# Side-chain replacements in a minibinder for pyridoxamine 5'-phosphate oxidase

The target was pyridoxamine 5'-phosphate oxidase from Nitrososphaerota.

Target sequence: MKILDASEPEFGGPMTEEEVRDFLINSNKNIHISTLDEKGEPNIHPTWYYFDDRNEKIYIESGRESRKTQNLRRNNKIYFCIDDDRIPYKGVRGKGTVRISDDVDYNLPTIEKIVVKYLGSVEHPMSHTIISKIRGGDAILLEITPKFYATWDHSKVKR

Starting minibinder: MSPRARENVRALRELLQYLLEQPAPPVENEDAVDQITSFYGITREFYEEARRELIEANGISEEQFDQVAARAGERAAEFARFYQ

Predicted structure:
């Protein structure tokens, strides 16, 4: 994991690798991803994510025919931001590349982790709906390989 | 009905049943049927069939169903952003 400092000198400091892992695993915030359209212009898409600590990849469910999926088929470069907007502010931003997976058996365990993270159970009715879209082929998995994390943590101001 | 459409109708019925069992203030949502059919990828005919089945199974009025459907449409709209 490559970590960069995105903090302002008087307002905090960067996260350590352990702190970034804890933030990515435990954050219930949206991930904001930026993709490039057919004109090379940025689009931004807020959604849910799962960070797999074992392979250090970030996973997102997406519609098979969504704008963000179409953009990533043309250009697999992505930028992302996950932030906690409660004071003291903290977060991560970075860039990476995306692999698109439409393999249902491969995708289902990760989709289940996403719905458990944000909905609390695979038995929630919206969890069933989200899983059904993967089984039916209406949704796919975006696998982000991050290149770096630029981090800030305002709780690190000791004054 | 295809196996995929059958699964999508089942998912809709599960949400409707869940919302029926969750007390909530009434909401106005003129777009509910369009939001539901678009999000679940089902025809209006399949939607109407699910509507009739839920009304009969629960012994509710059409107005009670319409209130639940309005809320289901809002949920579909909230989650549709993940798929655009």

Every structure and outcome here was predicted by computer, and none was measured at the bench.

## Tyr83 and the helix 1 face

Leucine in place of the binder's Tyr83, on helix 4, ranked far worse than the starting design, which was the first parent. The tyrosine had hydrogen-bonded to the target's Glu61 and nestled against Glu61, Gly63, Lys133 and Ala139. Leucine offers neither a broad ring nor a hydroxyl, which may explain why the variant had no reliable placement on the target.

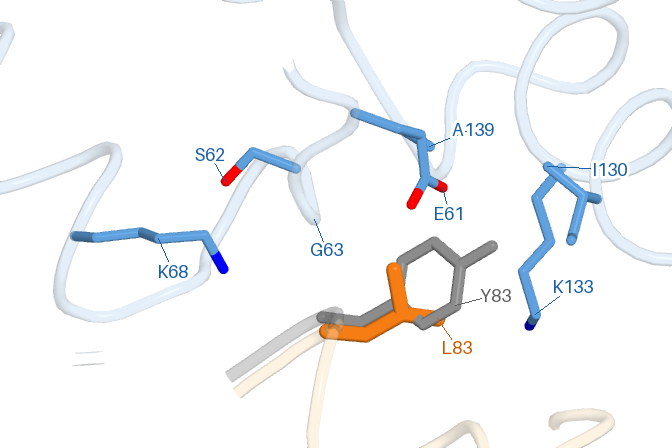
Leucine (orange) in place of Tyr83 (gray), with target residues including Glu61, Gly63 and Lys133 in blue. These views use one predicted model apiece and draw its polar contacts as dashes; the description keeps to bonds found in a majority of the models.

Histidine in place of Glu14, on helix 1, was predicted to impair binding. The glutamate had rested against the target's His128 and hydrogen-bonded to it, whereas the variant's position was uncertain. A shorter, mostly neutral side chain was probably a poorer partner for His128 than a flexible carboxylate.

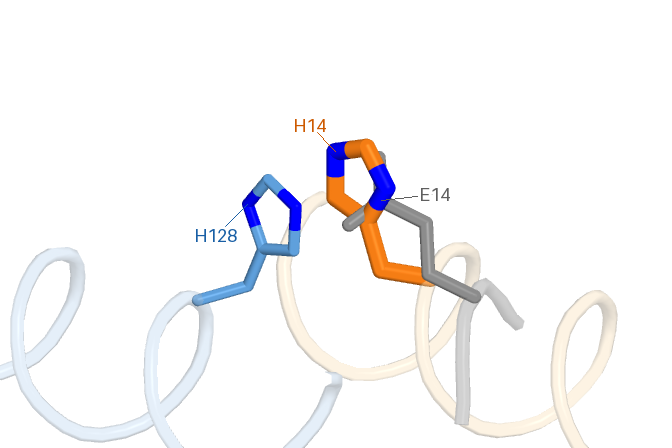
Histidine in place of Glu14, beside the target's His128.

Phenylalanine in place of Leu15, together with leucine in place of Tyr83, was expected to hurt badly. Leu15, on helix 1, had made a hydrophobic contact with the target's Met126, and no convincing complex emerged after the changes. Since the Tyr83 replacement had been very damaging alone, this said little about phenylalanine at position 15.

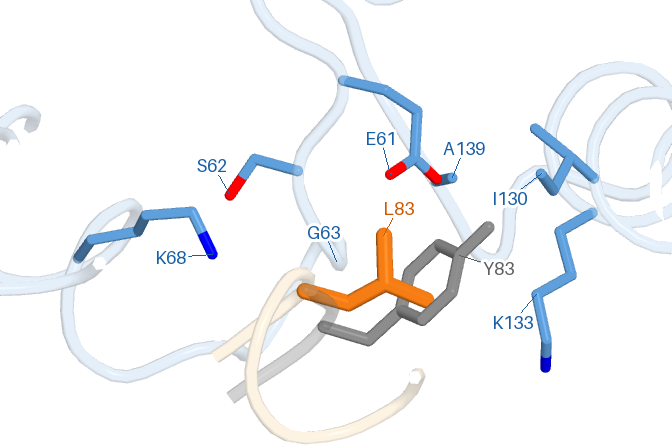
Leucine in place of Tyr83, near the target's Glu61, Lys133 and Ala139.

## Helix 2 and the target's Thr129

Histidine in place of Tyr40 ranked worse than the parent. This helix 2 tyrosine had leaned on the target's Thr129 and shared a hydrogen bond with it. Histidine can also hydrogen-bond, but its smaller ring may have fallen short; the modelled complex was too uncertain to tell.

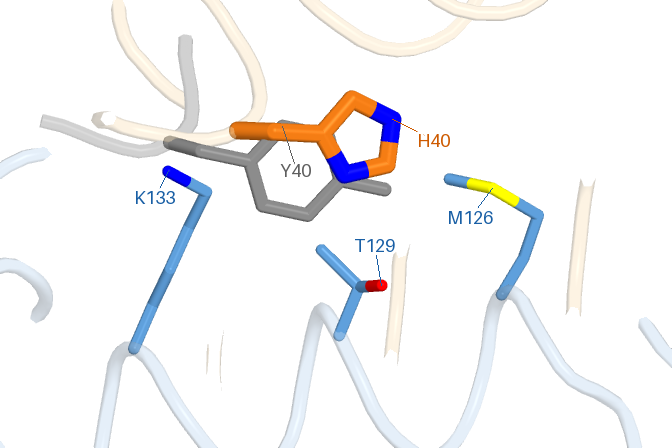
Histidine in place of Tyr40, with the target's Met126, Thr129 and Lys133.

Asparagine in place of Tyr40 was predicted to be strongly deleterious. Again, no dependable arrangement replaced the contacts with the target's Thr129. Both replacements were polar and shorter than tyrosine, and the one without a ring fared worse, suggesting that reach and aromatic surface mattered in this parent.

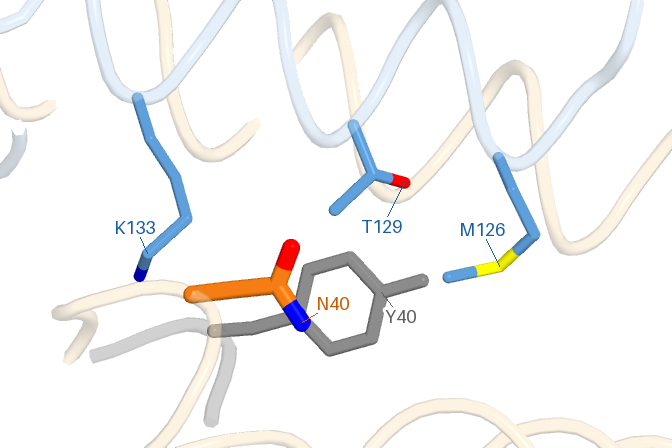
Asparagine in place of Tyr40, with the target's Met126, Thr129 and Lys133.

Isoleucines in place of both Arg4 and Phe39 were predicted to destabilize the complex severely. Arg4, on helix 1, had formed a salt bridge with the target's Asp138 and a hydrogen bond to the backbone of Gly136. Phe39, on helix 2, had covered the target's Met126, Thr129 and Lys133. The variant could not be positioned reliably, and the lost charge, the lost ring or both could have been responsible.

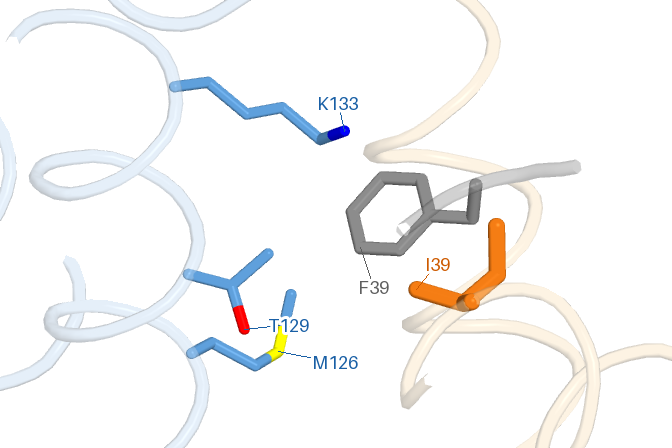
Isoleucine in place of Phe39, facing the target's Met126, Thr129 and Lys133.

## Around the target's Met126, and a binder loop

Isoleucine in place of Arg75, on helix 4, ranked far better. The arginine had only grazed the target's Met126, while isoleucine settled against it. A compact hydrocarbon side chain probably suited the nonpolar methionine better than a long, charged one. This variant became the parent.

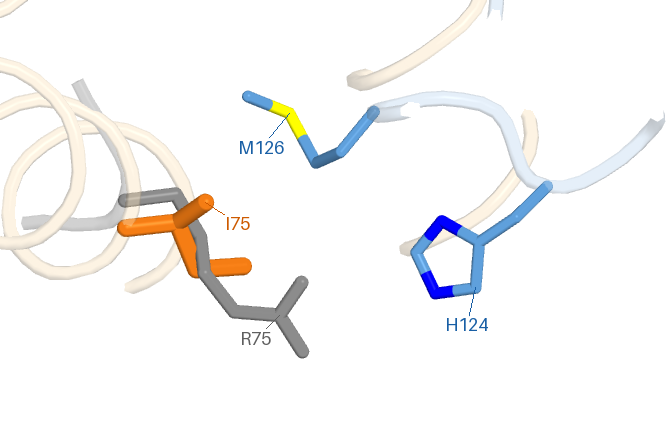
Isoleucine in place of Arg75, near the target's His124 and Met126.

Glutamate in place of Ala11, with isoleucine in place of Leu15, was expected to hurt. Position 11 traded contact with the target's Thr129 for a hydrogen bond to Ser132, and Ile15 merely brushed the Met126 that leucine had pressed against. The binder's Ile75 also lost its packing against Met126, as did its Glu7 against Ser132. The new hydrogen bond apparently did not repay the looser fit, though neither replacement could be blamed alone.

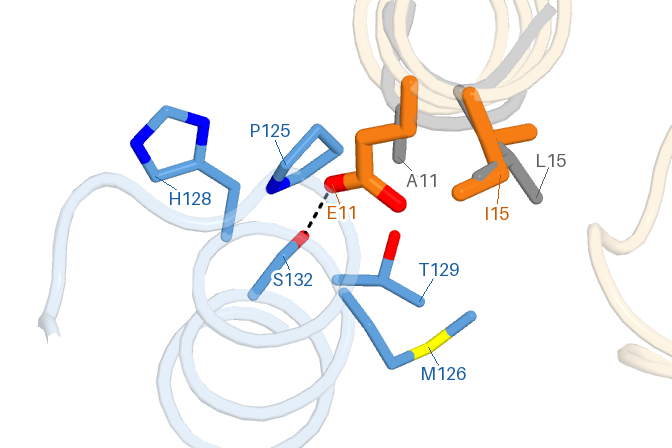
Glutamate in place of Ala11 and isoleucine in place of Leu15, with the target's Met126, Thr129 and Ser132.

Aspartate in place of Asn29, in a binder loop, was predicted to be deleterious. The replacement added a negative charge, but neither residue touched the target consistently, so the contacts did not explain the result.

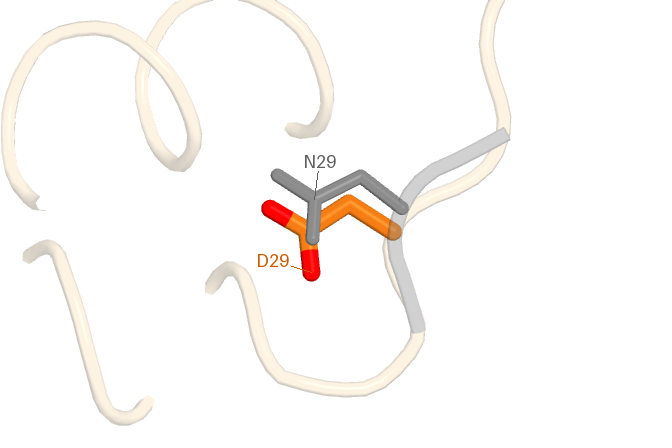
Aspartate in place of Asn29, with no target residue near enough to show.

## The target's Trp48 and Pro125

Alanine in place of Ser38, combined with phenylalanine in place of Glu78, was predicted to improve binding. Position 38, on helix 2, made no lasting target contact before or after. Glu78 had made none either, but Phe78 reached from helix 4 to lie against the target's Trp48. Elsewhere, the binder's Phe82 gained a hydrogen bond between its backbone and that of the target's Gly63, while Tyr40 stopped packing against the target's Thr129. The meeting of aromatic rings was a plausible source of the gain, but neither replacement was tested alone. Both were carried forward.

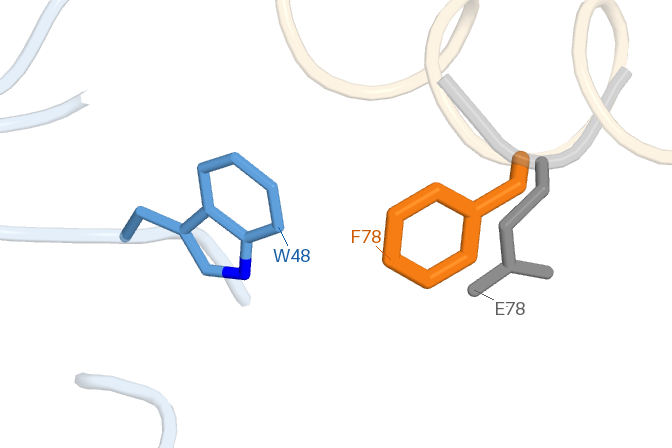
Phenylalanine in place of Glu78, beside the target's Trp48.

With histidine in place of Tyr18, the design ranked far worse than its new parent. The helix 1 tyrosine had lain against the target's Pro125, and without it the binder's placement became doubtful. Proline rings often pair well with aromatic faces, and the smaller, more polar histidine may have provided too little surface.

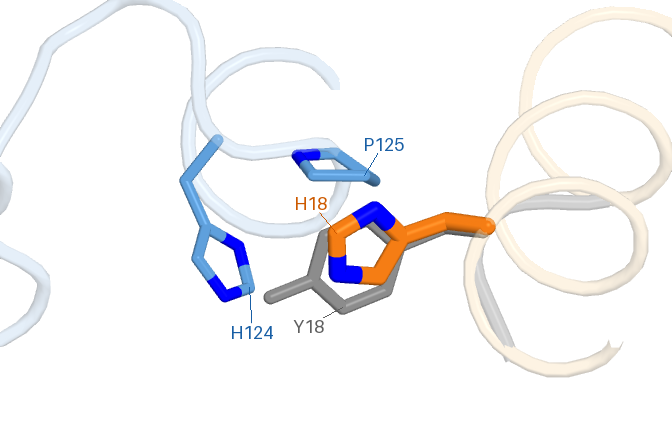
Histidine in place of Tyr18, overlaid on the parent's pose near the target's His124 and Pro125.

Tryptophan in place of Phe79 was predicted to impair binding sharply. Phe79, on helix 4, had fitted among the target's Trp48, Met126 and Ile130. The variant gave no trustworthy complex, perhaps because a double ring was too bulky for that hydrophobic space.

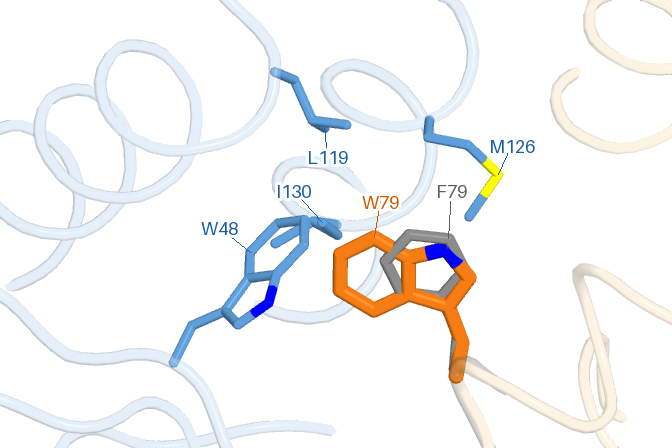
Tryptophan in place of Phe79, among the target's Trp48, Leu119, Met126 and Ile130.

## Along helix 1 and across to Tyr83

Leucine in place of Ala11 was expected to help. In this parent, the alanine had scarcely reached the target's Thr129, whereas leucine sat against both His128 and Thr129. The binder's Arg4 lost its hydrogen bond to the target's Gly136 backbone, and Glu7 lost one to the target's Ser132, but filling the gap seemed to outweigh those losses. Leu11 joined the parent.

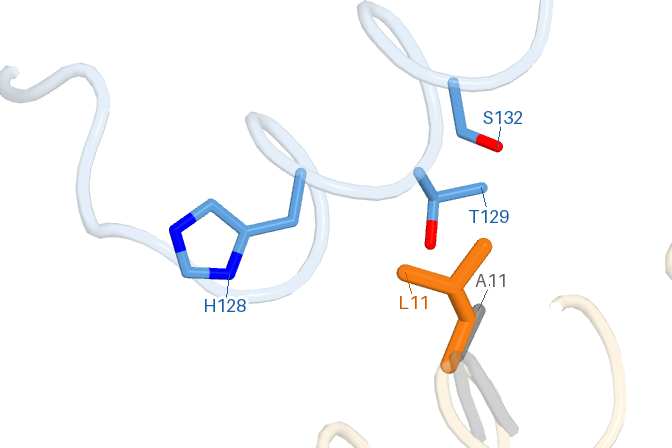
Leucine in place of Ala11, with the target's His128, Thr129 and Ser132.

Isoleucine in place of Leu15, plus alanine in place of Tyr83, was predicted to destabilize the complex greatly. The parent's Leu15 had touched the target's Met126, and its Tyr83 had occupied the site beside the target's Glu61; the variant had no clear placement. Earlier results made the missing tyrosine a likely cause, although isoleucine's different branching may have contributed.

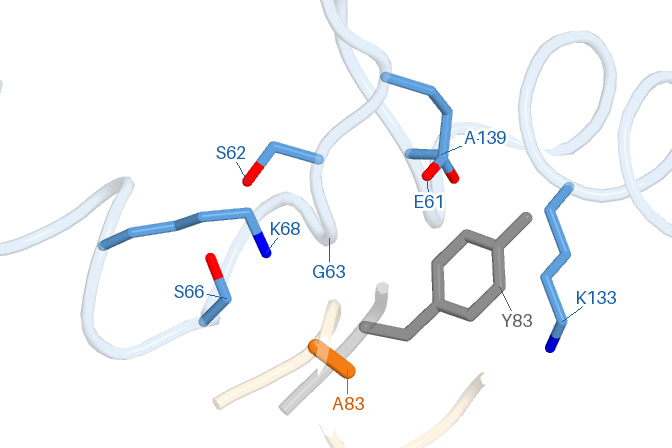
Alanine in place of Tyr83, near the target's Glu61, Gly63, Lys133 and Ala139.

Lysine in place of Arg4 was predicted to be roughly neutral. Both side chains formed the salt bridge with the target's Asp138, suggesting that either positive group could serve here. The parent kept its arginine.

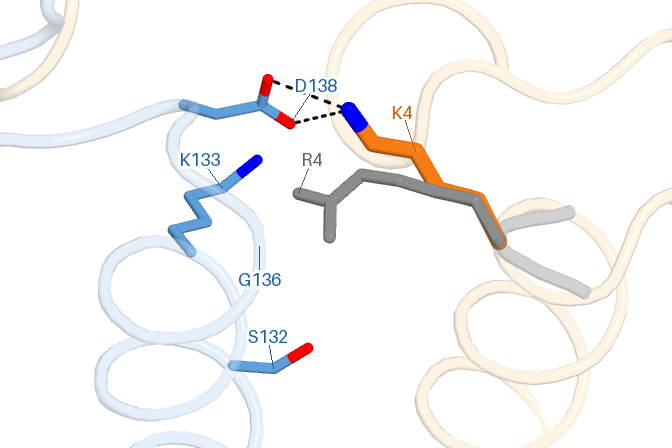
Lysine in place of Arg4, near the target's Gly136 and Asp138.

## The whole interface

The best design carried leucine in place of Ala11, alanine in place of Ser38, isoleucine in place of Arg75 and phenylalanine in place of Glu78. It ranked far better than the start, and its interface was predicted with confidence.

Final minibinder: MSPRARENVRLLRELLQYLLEQPAPPVENEDAVDQITAFYGITREFYEEARRELIEANGISEEQFDQVAARAGEIAAFFARFYQ

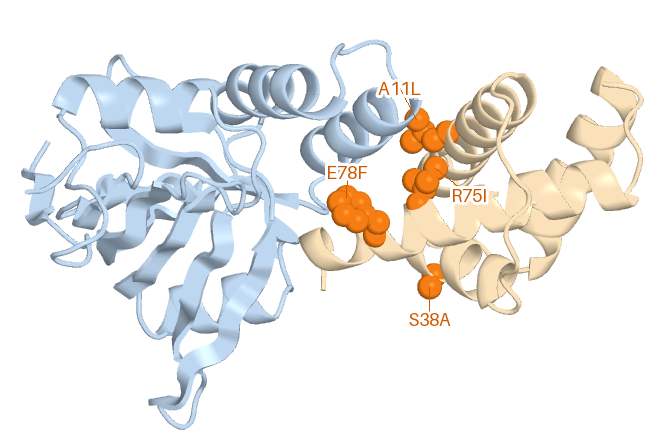
The final complex, with the target in pale blue, the binder in pale orange and the replaced side chains as orange spheres.

Against this target, the predictions favored close nonpolar packing along the helix bearing Pro125, Met126 and Thr129. The binder supplied aliphatic side chains at Leu11, Leu15 and Ile75, and aromatic rings at Tyr18 and Phe39. Its Phe78, Phe79 and Phe82 gathered around the target's Trp48. The preferred polar partners were tyrosine at binder position 83 for the target's Glu61, glutamate at 14 for His128, and arginine or lysine at 4 for Asp138.

The predictions argued against the smaller side chains tried in place of Tyr18, Tyr40 and Tyr83, although Tyr40 was not among the final design's main contacts. They also disfavored histidine at binder position 14, aspartate at 29, arginine at 75 and tryptophan at 79. Added hydrophobic surface appeared most useful where the binder had barely reached the target, while side chains that already fitted closely were generally best kept.